# Side-chain changes in a nanobody directed at a DUF7352 domain

An arginine stood out in the chosen site of the target, a DUF7352 domain-containing protein from Emilbogenvirinae. It lay among strands and loops that were otherwise rich in aliphatic and acidic side chains. The binder was a 113-residue nanobody, and each trial was compared with the best design so far, called the reference. All structures and binding effects described here were computed and would need confirmation by experiment.

Target sequence: MTDNHTIWKFTILVEDEVEIAIRHGKFVRWLPHGDAVLRHQQIDGLQIDEHVIELWAVVEPHPGVVERRTVHVRGTGHPLGHVGEHIATLRDGIFVWHVFDQVPPTPRRLGSSKPDPRDVNPLASR

Starting nanobody: QVQLVESGGGLVQPGRSLRLSCAASGYISDSTVMAWYRQAPGKQRELVASIFNLNTFRYADSVKGRFTISRDNGKNTVYLQMNSLKPEDTAVYYCNVRYYNYWGQGTQVTVSS

Residues are numbered sequentially along each chain, not by an antibody scheme. In the starting model, the binder's CDR2 paired its backbone with the target's E19 and A21, CDR1 reached the target's R39 and Q41, and CDR3 met its E15 and L46.

## Trial 1. T56V

The binder's T56, in CDR2, lay against the target's I12 and V18 and hydrogen-bonded to the backbone of its T11. The change T56V moved predicted binding upward and was carried into the reference.

Valine gave up the hydrogen bond but kept the nonpolar contacts. It has nearly the shape of threonine, with a methyl in place of the hydroxyl, and probably suited these aliphatic neighbours better at little steric cost.

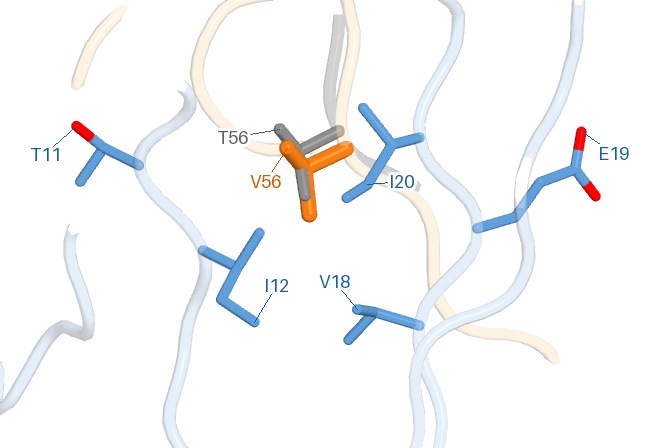
T56V beside the target's T11, I12 and V18, with the old side chain gray, the new one orange and target residues blue. Throughout, dashed lines are the polar contacts of just the one model drawn; some don't hold up in repeat predictions, and the text doesn't count them.

## Trial 2. N53H and R58Y

In the binder's CDR2, N53 only grazed the target's T11, while R58 rested on the target's E15 and formed salt bridges with E15 and D16. Incorporating N53H and R58Y was predicted to reduce affinity, and the pair was dropped.

Histidine made only faint contact with the target's T11 and R39. Tyrosine still lay against E15 but could not form salt bridges, and the binder's R98 also lost its pairing with the target's E50. Weaker charge complementarity may have contributed, although the effects of the two changes could not be separated.

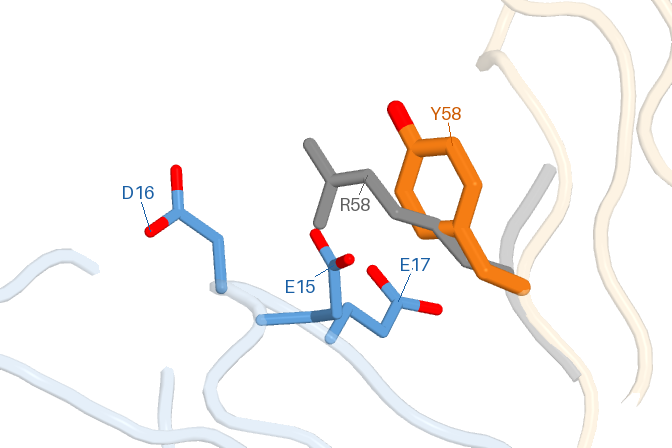
R58Y with the target's E15, D16 and E17.

## Trial 3. F52D

The binder's F52, in CDR2, nestled among the target's T11, I12, L13, R39 and V52. With F52D applied, modelled binding was greatly reduced, so the reference stood.

The variant could not be placed on the target with confidence. Aspartate is short and costly to remove from water, and presumably could not replace a ring in this largely nonpolar patch, even with an arginine nearby.

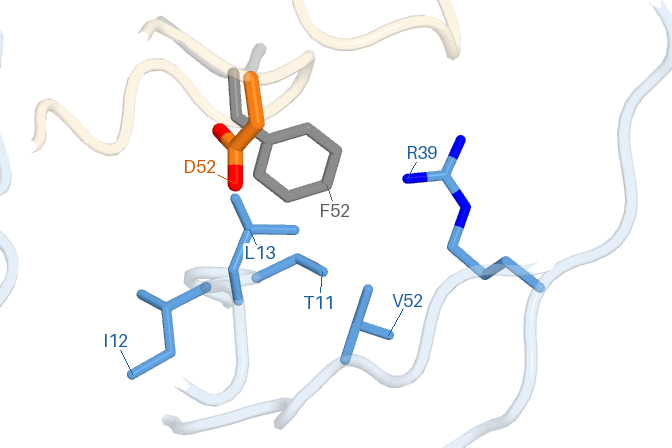
F52D laid onto the earlier design's pose, among the target's T11, I12, L13, R39 and V52.

## Trial 4. F52M

The same binder ring, which spanned the target's T11, I12, L13, R39 and V52, was changed to methionine. With F52M in place, the binder was predicted to underperform the reference, and phenylalanine was retained.

Methionine kept contact with the target's T11, I12 and L13 but no longer reached its R39 or V52. The loss was milder than with aspartate, suggesting that nonpolar character met part of the need and that a broad, flat ring filled the space more completely.

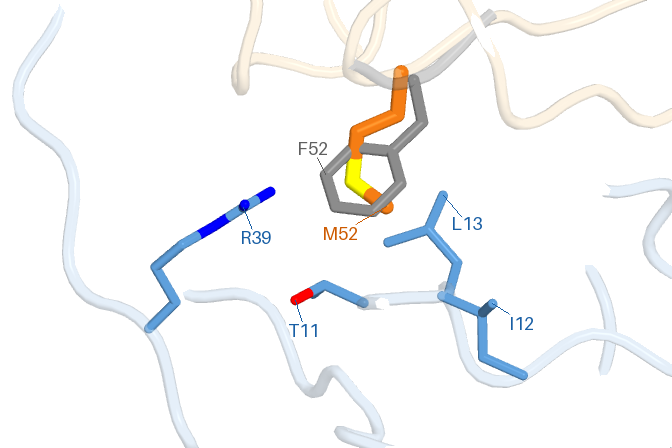
F52M, with the old binder laid onto the new pose, beside the target's T11, I12, L13 and R39.

## Trial 5. S31D and F52R

The binder's S31, in CDR1, hydrogen-bonded to the target's R39, which also formed part of the patch around the binder's F52. For S31D and F52R together, predicted binding went sharply downward, and neither was kept.

D31 gained a salt bridge with the target's R39. However, R52 retained only T11 from the former patch and brought its own positive charge close to R39. Lost packing and repulsion were the likely causes, consistent with the other changes at binder position 52, but S31D was not tested alone.

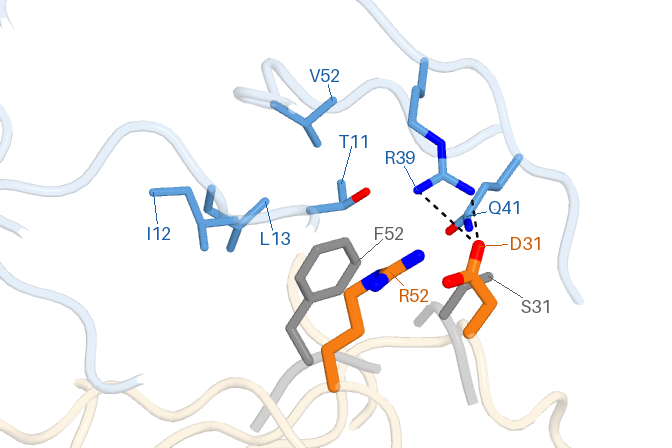
F52R and S31D with the target's T11, I12, L13, R39, Q41 and V52.

## Trial 6. L54Y

The binder's L54, in CDR2, made only marginal contact with the target's R23. Incorporating L54Y was not expected to alter affinity appreciably, and leucine stayed.

Y54 hydrogen-bonded to that arginine through its backbone, an interaction that needs no particular side chain. The ring apparently found little to do at this edge of the interface.

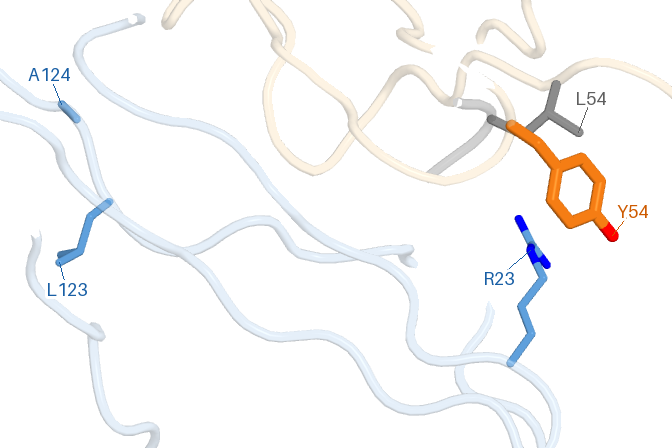
L54Y near the target's R23, L123 and A124.

## Trial 7. F57I

The binder's F57, in CDR2, paired its backbone with the target's E19 and laid its ring against the same residue. With F57I applied, computed binding fell steeply, and the change was discarded.

No reliable pose emerged, so the cause remained uncertain. Isoleucine is nonpolar and can make the same backbone bonds, which suggests that the flat ring itself helped hold the binder against this strand.

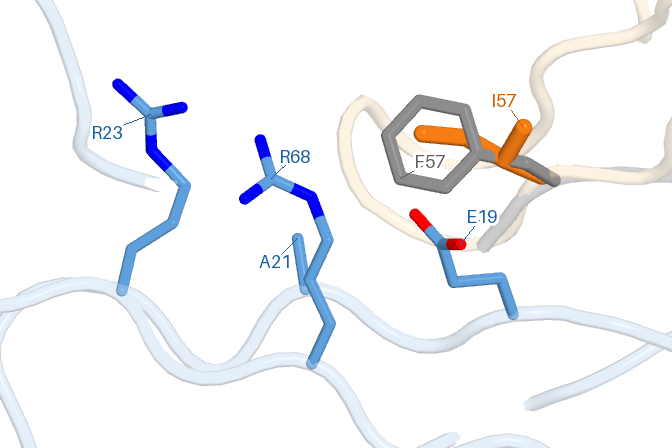
F57I with the target's E19, A21, R23 and R68.

## Trial 8. R58Y and Y100L

The binder's R58 formed salt bridges with the target's E15 and D16, while its Y100, in CDR3, only brushed the target's I43, D44 and L46. With R58Y and Y100L in place, the binder roughly matched the reference in predicted binding and did not replace it.

Y58 lost the salt bridges and had little contact with the target's E15 and E17, whereas L100 settled against its I43. That packing may have offset the loss, or the salt bridges may simply have been worth little.

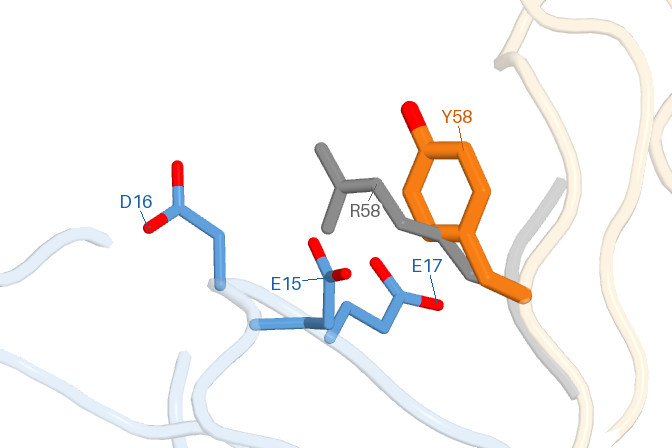
R58Y beside the target's E15, D16 and E17.

## Trial 9. S31W and R58Y

The binder's S31 hydrogen-bonded to the target's R39, and its R58 paired with the target's E15 and D16. The direction of predicted binding for S31W with R58Y was downward, leaving the reference unchanged.

Tryptophan lay against the target's T11 and R39, while the binder's F52 lost contact with R39. Y58 touched E15 without salt bridges. Since R58Y had been tolerated alongside Y100L, the bulky indole may have disturbed the F52 patch, although this trial did not isolate it.

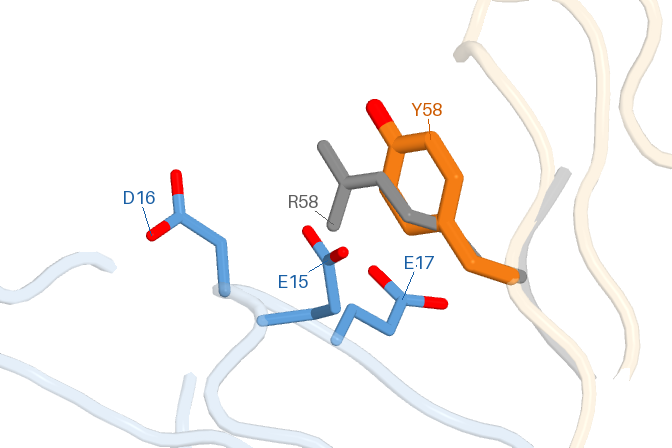
R58Y and the target's acidic residues E15, D16 and E17.

## Trial 10. R58K and Y99G

The binder's R58 lay on the target's E15 and paired with both E15 and D16, while its Y99, in CDR3, rested against the target's E50. Incorporating R58K and Y99G was predicted to boost affinity, and both entered the reference.

Lysine preserved the packing on E15 and the salt bridge with D16. Glycine left E50 and scarcely reached the target's L46, while the binder's S31 gained hydrogen bonds to the target's Q41. Removing the ring may have let the binder settle differently, but neither change could be credited alone.

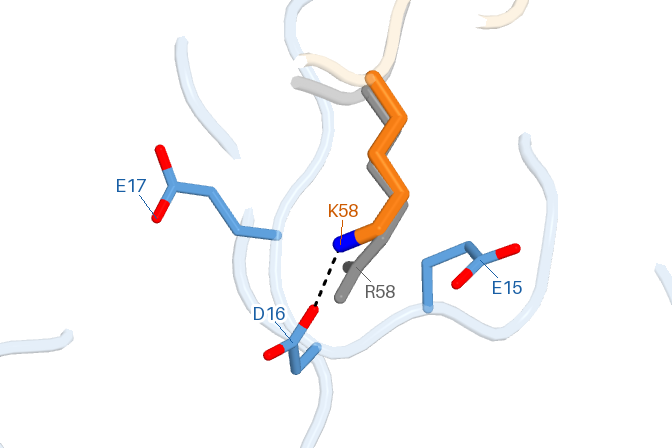
R58K with the target's E15, D16 and E17.

## Trial 11. N53D

The binder's N53 had only a glancing contact with the target's T11. With N53D applied, modelled binding was reduced, and asparagine was kept.

Aspartate came near the target's T11 and R39 without forming a salt bridge, and the binder's N55 gained a hydrogen bond to the target's R23. These contacts did not explain the decline.

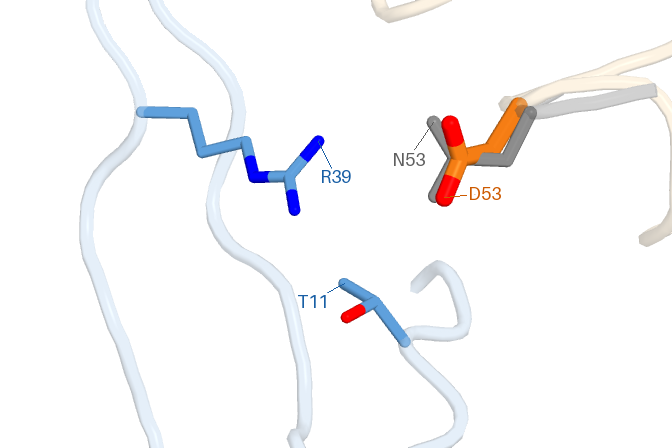
N53D near the target's T11 and R39.

## Trial 12. V56W and R98M

The binder's V56 sat against the target's I12 and V18, and its R98, in CDR3, formed salt bridges with the target's E15 and E50. With V56W and R98M in place, the binder was predicted to fall far short of the reference, and both were dropped.

The model gave no trustworthy pose. Tryptophan may have overfilled a space suited to valine, and methionine removed the charge that engaged the glutamates. Either could have been responsible.

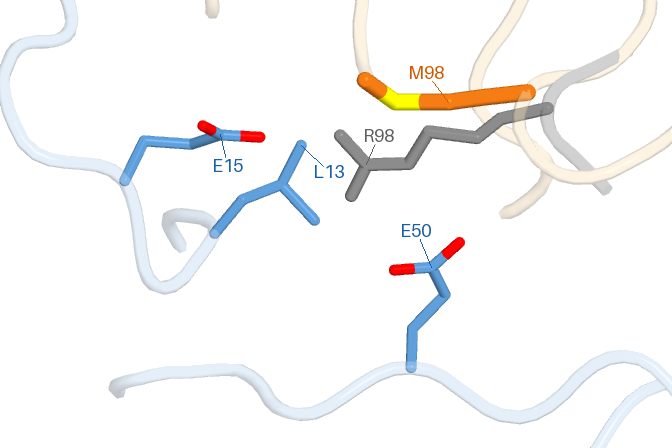
R98M laid onto the earlier design's pose, with the target's L13, E15 and E50.

## Trial 13. Y100W

In the current reference, the binder's Y100 hydrogen-bonded to the target's D44 and leaned on its L46. Y100W moved predicted binding in no clear direction and was not adopted.

Tryptophan lost the hydrogen bond and covered the target's I43 and L46, while the binder's V97 lost contact with I43. One interaction seems to have been traded for another, at a position that had also accommodated leucine.

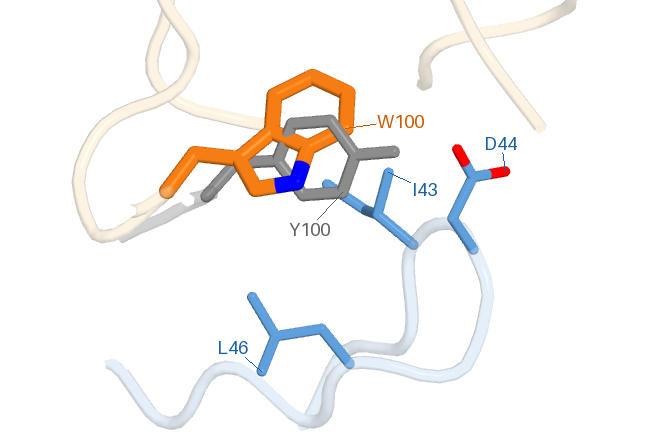
Y100W with the target's I43, D44 and L46.

## Trial 14. F52D

The binder's F52 still contacted the target's T11, I12, L13, R39 and V52 when F52D was tried on the updated reference. Incorporating it was predicted to reduce affinity severely, so the ring stayed.

Once again, no dependable pose was found. The intervening changes had apparently not relieved the need for nonpolar bulk here.

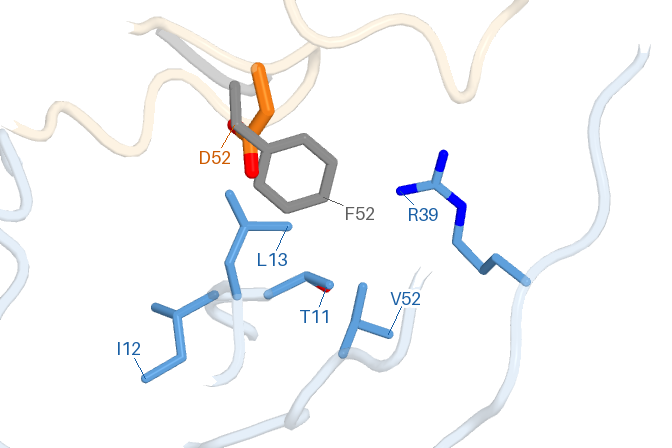
F52D laid onto the earlier design's pose, beside the target's T11, I12, L13, R39 and V52.

## Trial 15. Y59E

The binder's Y59, in CDR2, lay at the fringe of the interface, in faint contact with the target's E19. With Y59E applied, computed binding was much weaker, and the change was set aside.

The new glutamate placed a negative charge near that of E19, and the binder's L54 lost its backbone hydrogen bond to the target's R23. Repulsion was a plausible cause, since charge acts beyond direct contact, though losing the ring may also have unsettled the nanobody itself.

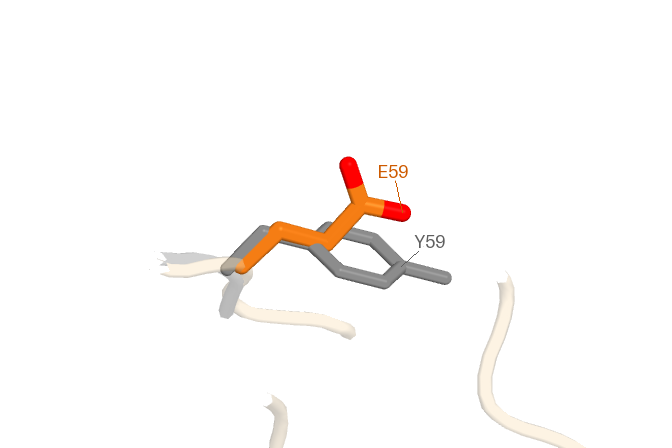
Y59E, with the old binder laid onto the new pose and no target residue close enough to be drawn.

## Trial 16. N55Y

The binder's N55, in CDR2, rested on the target's A21 and paired with its backbone. With N55Y in place, the binder was predicted to outperform the reference, and the change was retained.

Tyrosine preserved those contacts, reached the target's F10 and hydrogen-bonded to the backbone of its T11. The binder's N53 also gained a hydrogen bond to that backbone. The longer aromatic side chain probably helped by covering nonpolar surface while supplying a polar tip.

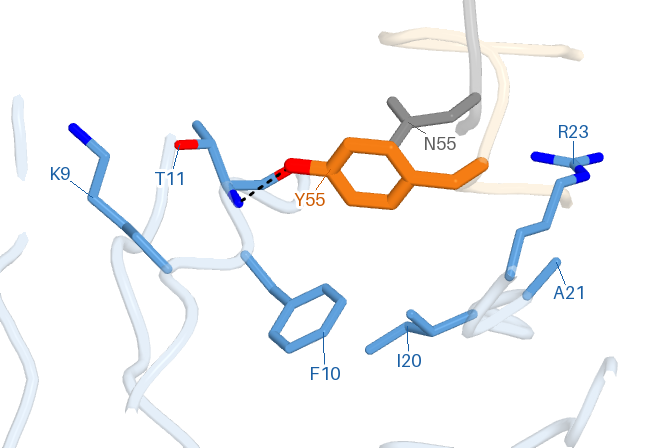
N55Y among the target's K9, F10, T11, I20, A21 and R23.

## The resulting design and what the target favored

The best design carried T56V, R58K, Y99G and N55Y. It was predicted to bind far better than the starting nanobody, and its interface was modelled with confidence.

Final nanobody: QVQLVESGGGLVQPGRSLRLSCAASGYISDSTVMAWYRQAPGKQRELVASIFNLYVFKYADSVKGRFTISRDNGKNTVYLQMNSLKPEDTAVYYCNVRGYNYWGQGTQVTVSS

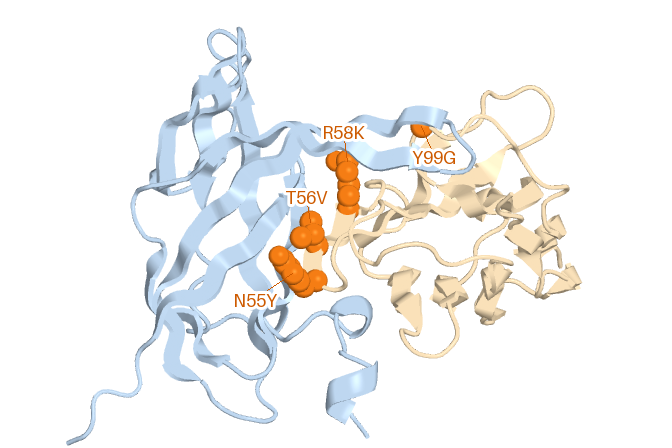
The final complex, with the target pale blue, the binder pale orange and the side chains that differ from the start as orange spheres.

The predictions favored an interface built on the binder's CDR2, with its backbone paired to the target's E19 and A21. They preferred phenylalanine at binder position 52, against the target's T11, I12, L13, R39 and V52, and again at 57, over the target's E19. Tyrosine suited binder position 55, near the target's F10, and compact, nonpolar valine suited 56, against the target's I12 and V18.

The best models also kept positive side chains at binder positions 58 and 98, facing the target's E15, D16 and E50, although neither charge was tested alone. The binder's S31 and T32 supplied small polar partners for the target's Q41. Binder positions 54 and 100 tolerated the other large side chains tried, without predicted gain.

The predictions argued most strongly against charge at binder position 52, isoleucine at 57 and glutamate at 59, and less strongly against methionine at 52 and aspartate at 53. Tryptophan at 31 or 56 was also suspect, though each appeared only alongside another change.